Biochemist: What is the target, and where does the binder sit on it?

Structural biologist: It is a DUF937 domain-containing protein. The site is mostly helical, mixing charged, polar and hydrophobic side chains, with loops contributing from both ends of the chain. All the structures and binding effects we discuss come from computation rather than measurement.

Biochemist: The target sequence is: MFEKLFMLVKNNAGTAVIDNPAIPVKYHEAVINEASSSIIEVLKNQLETGKVKDLIKFFQFSGIYNNSLVTSIINKFANKLNNFYGIEPASAMLAANSLITPVMEELVKESKDAKNTDFGLSNFISKLSGNRTDMSGLVNQMMVA

The starting design, a 66-residue minibinder, is: DDDIEAVAARMFRQVKEAPSKKAARNLLKNFWILYLGGYEDEFNDEIEAEVLEFLERAEERALRRQ

The predicted pose of the binder on its target:
Amino acid sequence: MFEKLFMLVKNNAGTAVIDNPAIPVKYHEAVINEASSSIIEVLKNQLETGKVKDLIKFFQFSGIYNNSLVTSIINKFANKLNNFYGIEPASAMLAANSLITPVMEELVKESKDAKNTDFGLSNFISKLSGNRTDMSGLVNQMMVA
Amino acid sequence: DDDIEAVAARMFRQVKEAPSKKAARNLLKNFWILYLGGYEDEFNDEIEAEVLEFLERAEERALRRQ
Repeated sequence: MFEKLFMLVKNNAGTAVIDNPAIPVKYHEAVINEASSSIIEVLKNQLETGKVKDLIKFFQFSGIYNNSLVTSIINKFANKLNNFYGIEPASAMLAANSLITPVMEELVKESKDAKNTDFGLSNFISKLSGNRTDMSGLVNQMMVA
Repeated sequence: DDDIEAVAARMFRQVKEAPSKKAARNLLKNFWILYLGGYEDEFNDEIEAEVLEFLERAEERALRRQ
């Protein structure tokens, strides 16, 4: 379902997770999956709370700095590292910043690539909706409007 | 290219090695969200049990093929 996202996370996990002495080796795979889950949970919450327009604006007009959506993902991932894996809060926050920011930048870049129609914004948002609603028609209307 | 069966079998091992029941439940929720199209607010004890059984069966099938 979200294998492209998982690959983006894994490709950026070297410094943030694999080479990070604060994260025990036995939890590396679980932590990488946790980053993917944190991203998807926050993005799905935008859909659930009727904030589809804000989500579209993020992908179309992404700012590199002080983005509230990216900050929400970083905080969620850092909290999970602390709560589930006992990683000290400052270390968890550093790892989350180091991993989530470049992943989100690449995700936006991939969503704009015309040659990568499977990862196009309309298709990605439809996949985020899961089995609840076909959002692709709605997203296309919002993008034109 | 890992298919959903291979991912499920690997995640079952992570669930068994989780540092707590809370972490194990979170891993099952992650599979629900990432691979089964689920939403976080739908996840409950019944779905947790179904996901766990799916992962367990996937590992059993993987072991039989080796």

Each round changes the best design so far, the parent sequence. What do the binder changes N30H and G38W do?

Structural biologist: They are predicted to be very damaging. Binder Asn30, in helix 2, hydrogen-bonds to target Glu34 and Ser37, and the backbone of binder loop residue Gly38 bonds to target Lys44. The variant has no reliable placement. Either larger side chain might crowd these contacts.

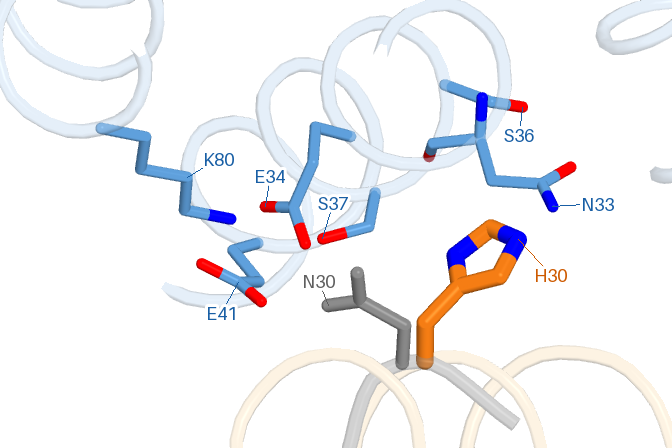
N30H is shown with the old side chain gray, the new one orange, and target residues including Glu34 and Ser37 blue. In every panel, a dashed line is a polar contact in that particular model; a bond that most other predictions lack is treated as absent in the text.

Biochemist: What about Y39E?

Structural biologist: It comes out far behind in the prediction. Tyr39, in the binder loop after helix 2, rests against target Lys44, Glu48 and Arg132 and hydrogen-bonds to the target backbone at Leu128 and Ser129. With glutamate, no convincing complex forms, perhaps because those long target side chains need a broad ring to lie against.

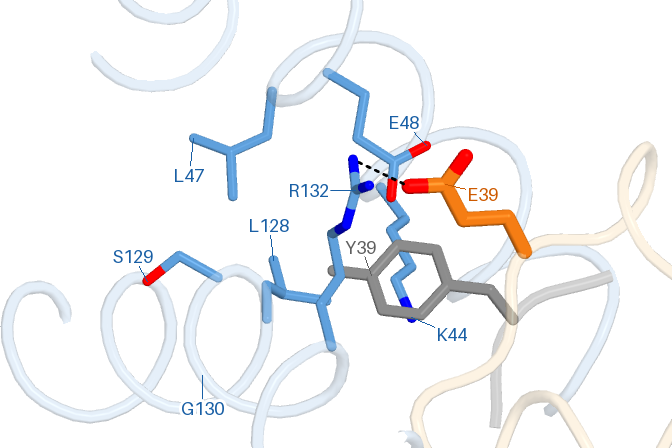
Y39E is shown with target Lys44, Glu48 and Arg132.

Biochemist: And K22L, N26V and L34F together?

Structural biologist: That variant is far less likely to bind, by the model. Along binder helix 2, Lys22 and Asn26 touch target Phe84, Asn26 hydrogen-bonds to target Glu34, and Leu34 sits against target Ser36, Ser37 and Ile40. Valine cannot make that bond and phenylalanine may be too bulky, but the new pose is uncertain and the effects cannot be separated.

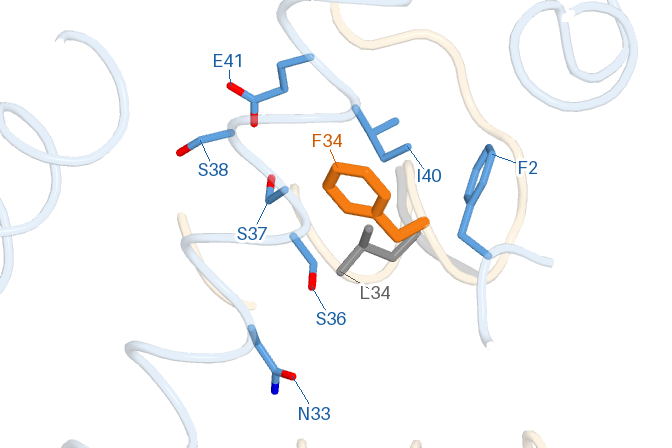
L34F is overlaid on the parent's pose, near target Ser36, Ser37 and Ile40.

Biochemist: How does Y39D fare?

Structural biologist: It is predicted to be damaging, and its position on the target is unresolved. Like glutamate, aspartate removes the ring and would put negative charge near target Glu48, either of which could explain the loss.

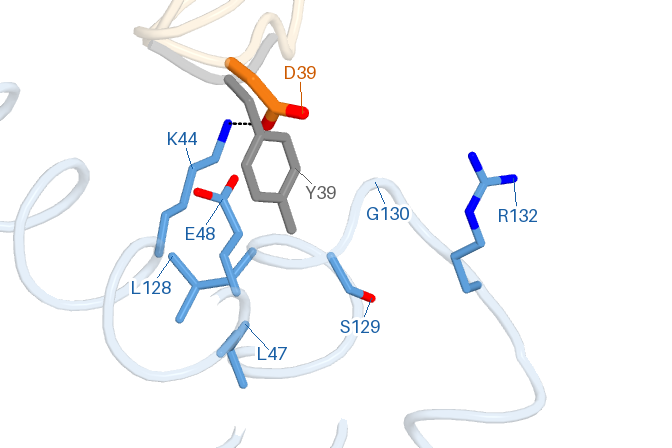
Y39D is shown with target Lys44, Glu48 and Arg132.

Biochemist: What happens with L34F and E40P?

Structural biologist: The pair comes out behind in the prediction, without a dependable pose. Proline removes binder Glu40's salt bridge to target Lys76 and constrains the loop, while phenylalanine may fit poorly in the leucine's place. Either could be responsible.

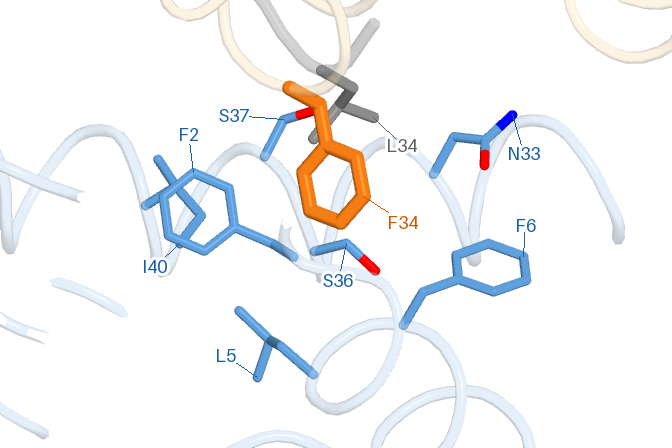
L34F is shown with target Phe2, Ser36, Ser37 and Ile40.

Biochemist: And Q14K, N26Y and L34E?

Structural biologist: Together they are predicted to be severely damaging. No trustworthy arrangement emerges, so the cause is open. The changes replace the hydrogen-bonding side chains of binder Gln14, which reaches target Glu29 from helix 1, and binder Asn26. They would also put a charge beside the target's hydrophobic Ile40. The starting design remains the parent sequence.

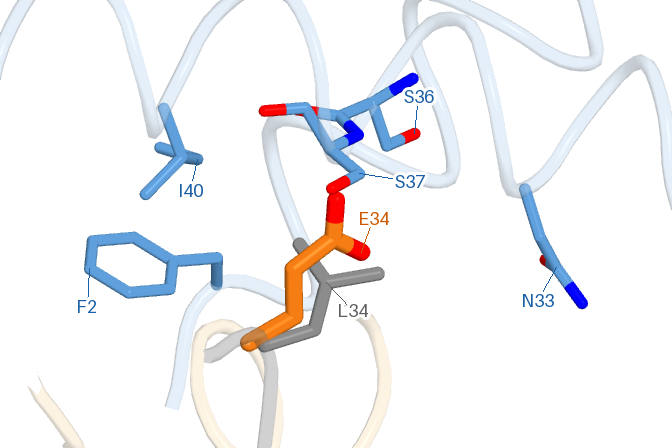
L34E is overlaid on the parent's pose, near target Ser36, Ser37 and Ile40.

Biochemist: What do I33V and E50R do?

Structural biologist: They come out far ahead in the prediction, and both enter the parent sequence. In binder helix 2, Ile33 contacts target Ile40 and Glu41. The smaller valine keeps Ile40, leans on target Lys44 and makes a backbone hydrogen bond to it. Binder Lys29 also gains a salt bridge to target Glu41, so the helix may seat better. Binder position 50, in helix 3, has no lasting target contact with either residue, and this round cannot divide the credit.

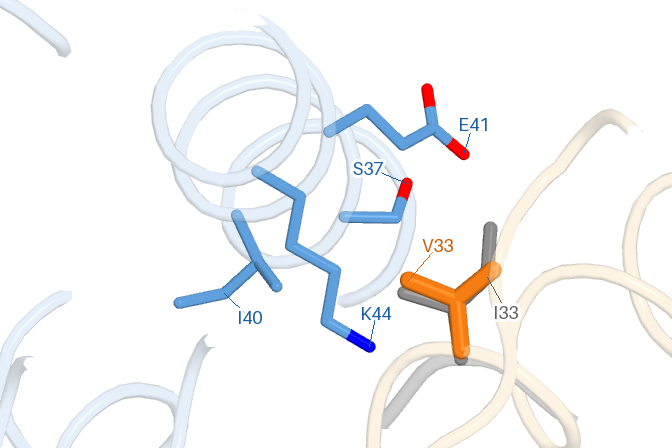
I33V is shown with target Ile40, Glu41 and Lys44.

Biochemist: What about V33A?

Structural biologist: It is much less likely to bind, by the model. Alanine only grazes target Lys44, losing valine's backbone bond and its packing against target Ile40. Binder Lys29's salt bridge goes too. A lone methyl group seems too small to fill this spot.

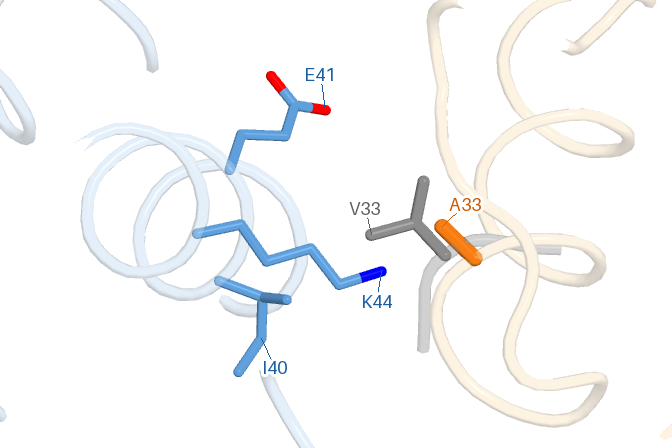
V33A is shown with target Ile40, Glu41 and Lys44.

Biochemist: And P19E?

Structural biologist: It comes out behind in the prediction. Pro19, in the binder loop before helix 2, nestles against target Tyr27 and Tyr85. Glutamate instead forms a salt bridge with target Lys26 and a hydrogen bond to Tyr27. These polar links apparently do not repay the loss of proline's packing against aromatic rings.

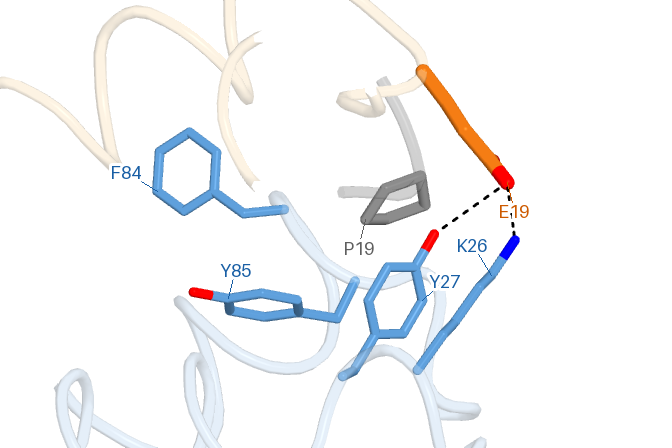
P19E is shown with target Lys26, Tyr27 and Tyr85.

Biochemist: How does L34M fare?

Structural biologist: It is predicted to be advantageous and joins the parent sequence. Methionine keeps leucine's backbone hydrogen bond with target Phe2 and its contacts with target Ser36, Ser37 and Ile40, and adds packing against Phe2. Its longer, flexible side chain may reach further without a ring's bulk. Binder Asp2 and Val7 also gain contacts at the target's N-terminus.

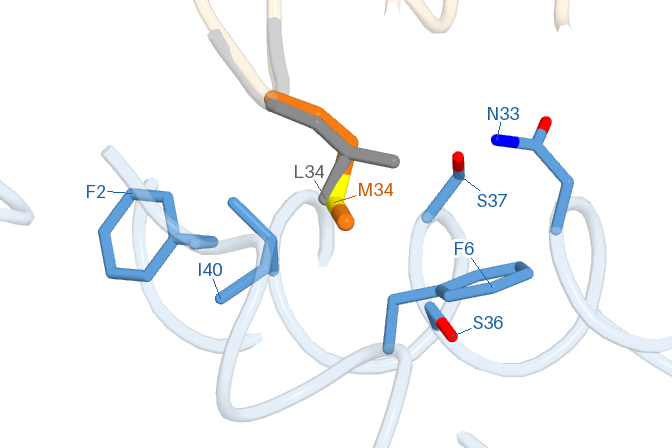
L34M is shown with target Phe2, Ser36, Ser37 and Ile40.

Biochemist: What does R50E do by itself?

Structural biologist: That reversal is less likely to bind, by the model, so binder Arg50 stays. Neither residue touches the target consistently. Arginine seems to help in this sequence, but the contacts do not explain why.

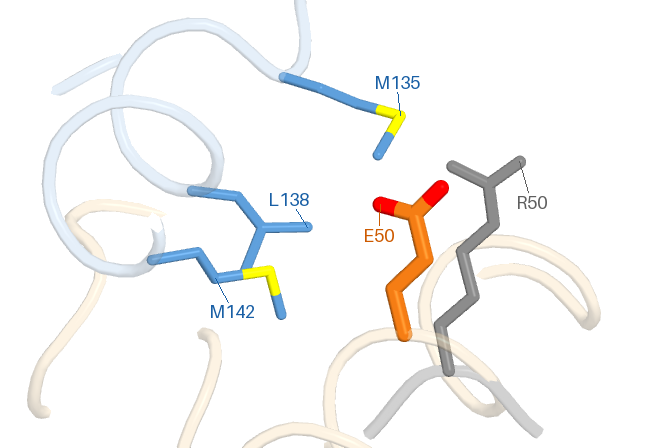
R50E is shown with target Met135, Leu138 and Met142.

Biochemist: And Q14M, K29M and R50E together?

Structural biologist: They come out ahead in the prediction, and all are carried forward. In the parent, binder Gln14 touches target Ala30, whereas Met14 spreads across target Glu29, Ala30 and Asn33. In binder helix 2, Met29 trades lysine's salt bridge with target Glu41 for packing there, and removes a positive charge near target Lys80. Binder Asn30 gains a hydrogen bond to Lys80, though binder Met34 loses its packing against target Phe2 and Ile40. Since R50E alone does harm, the methionines probably supply the gain, in unknown shares.

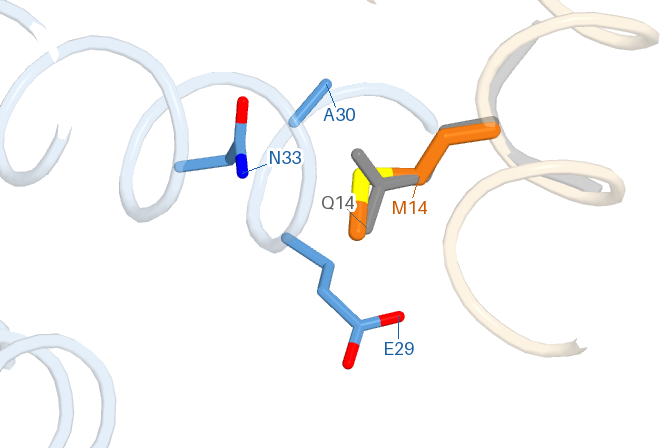
Q14M is shown with target Glu29, Ala30 and Asn33.

Biochemist: What about M14L, M29R and M34E?

Structural biologist: They are predicted to be highly damaging, leaving the binder with no settled placement. Leucine has less reach, arginine restores positive charge near target Lys80, and glutamate puts a charge at a packing position. Any of these might contribute.

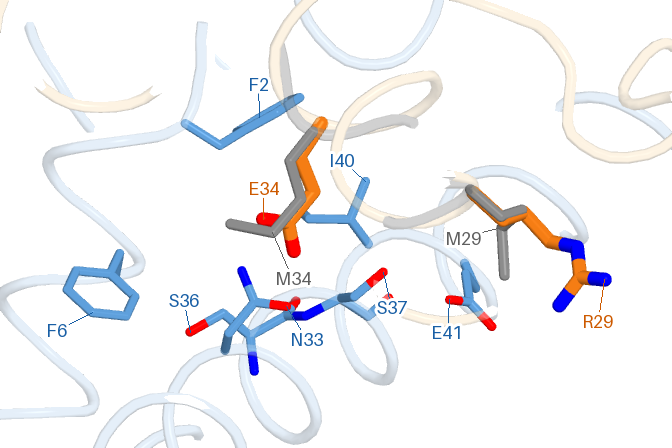
M34E and M29R are overlaid on the parent's pose, near target Phe2, Ser37, Ile40 and Glu41.

Biochemist: What happens with N30D?

Structural biologist: It comes out far behind in the prediction. Binder Asn30 hydrogen-bonds to target Asn33, Glu34, Ser37 and Lys80. Aspartate keeps the bonds to Asn33 and Ser37 and forms a salt bridge with Lys80, but loses the Glu34 bond and sits close to the target's acidic Glu34 and Glu41. The shape is almost unchanged, so repulsion and the missing hydrogen-bond donor are the likely causes.

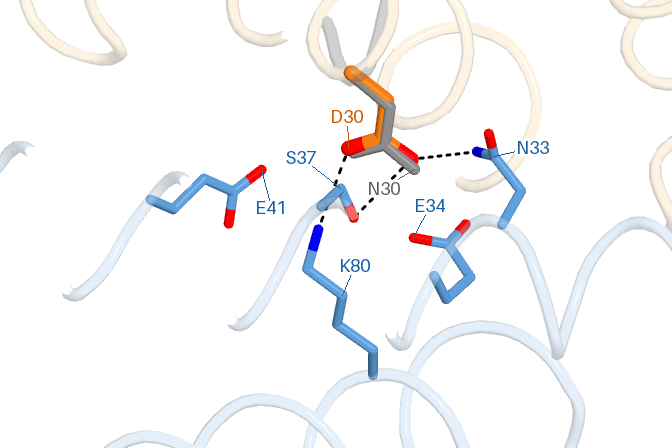
N30D is shown with target Asn33, Glu34, Ser37, Glu41 and Lys80.

Biochemist: And V33K with E40Q?

Structural biologist: That variant is far less likely to bind, by the model. Binder Lys33 pairs with target Glu41 but gives up valine's hold on target Ile40 and Lys44. Binder Gln40 loses the salt bridge to target Lys76 and finds no steady partner. The lost packing may matter, as with alanine, though neither change is isolated.

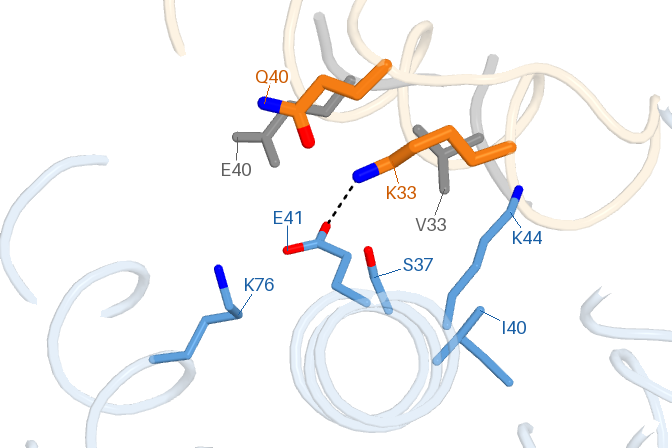
V33K and E40Q are shown with target Ile40, Glu41, Lys44 and Lys76.

Biochemist: How do Y39F and E40R fare?

Structural biologist: They are predicted to be tolerated, about level with the parent sequence, which stays. Binder Phe39 retains the ring's packing but loses the hydrogen bond to the backbone of target Leu128. Binder Arg40 swaps glutamate's relationships, attracting target Glu41 and repelling target Lys76. The ring may matter more than its hydroxyl, although the changes could offset each other.

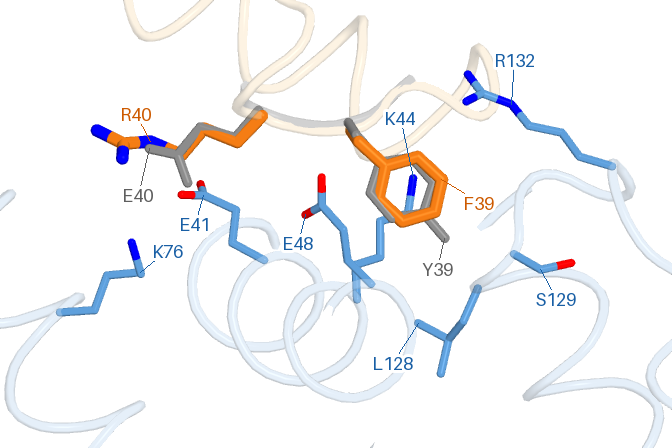
Y39F and E40R are shown with target Glu41, Lys44, Lys76, Leu128 and Arg132.

Biochemist: Which design is best overall?

Structural biologist: The one carrying Q14M, K29M, I33V and L34M, with binder position 50 back at glutamate. It comes out far ahead of the start in the prediction, with a confidently modelled interface. Its sequence is: DDDIEAVAARMFRMVKEAPSKKAARNLLMNFWVMYLGGYEDEFNDEIEAEVLEFLERAEERALRRQ

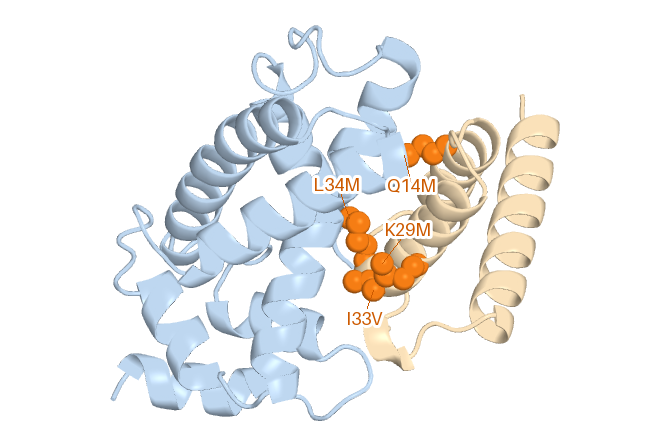
The whole final complex is shown with the target pale blue, the binder pale orange, and side chains that differ from the start as orange spheres.

Biochemist: So what does this target want from a binder?

Structural biologist: The predictions favor binder helix 2 lying along the target helix that bears Asn33 through Lys44. On the binder, they favor a neutral asparagine at 30 that both donates and accepts hydrogen bonds, a compact branched valine at 33 and a flexible methionine at 34. On either side of that helix, they favor proline at 19 against the target's tyrosines and an aromatic ring at 39. Methionines at 14 and 29 are supported as a pair, while 40 accepts a reversed charge, at least alongside binder Phe39.

They disfavor acidic residues at binder positions 19, 30 and 39, and alanine at 33. Lysine at 33, phenylalanine or glutamate at 34 and tryptophan at 38 are suspect, though seen only with other changes. Overall, the predictions favor keeping close packing and neutral hydrogen bonds over trading them for a new salt bridge.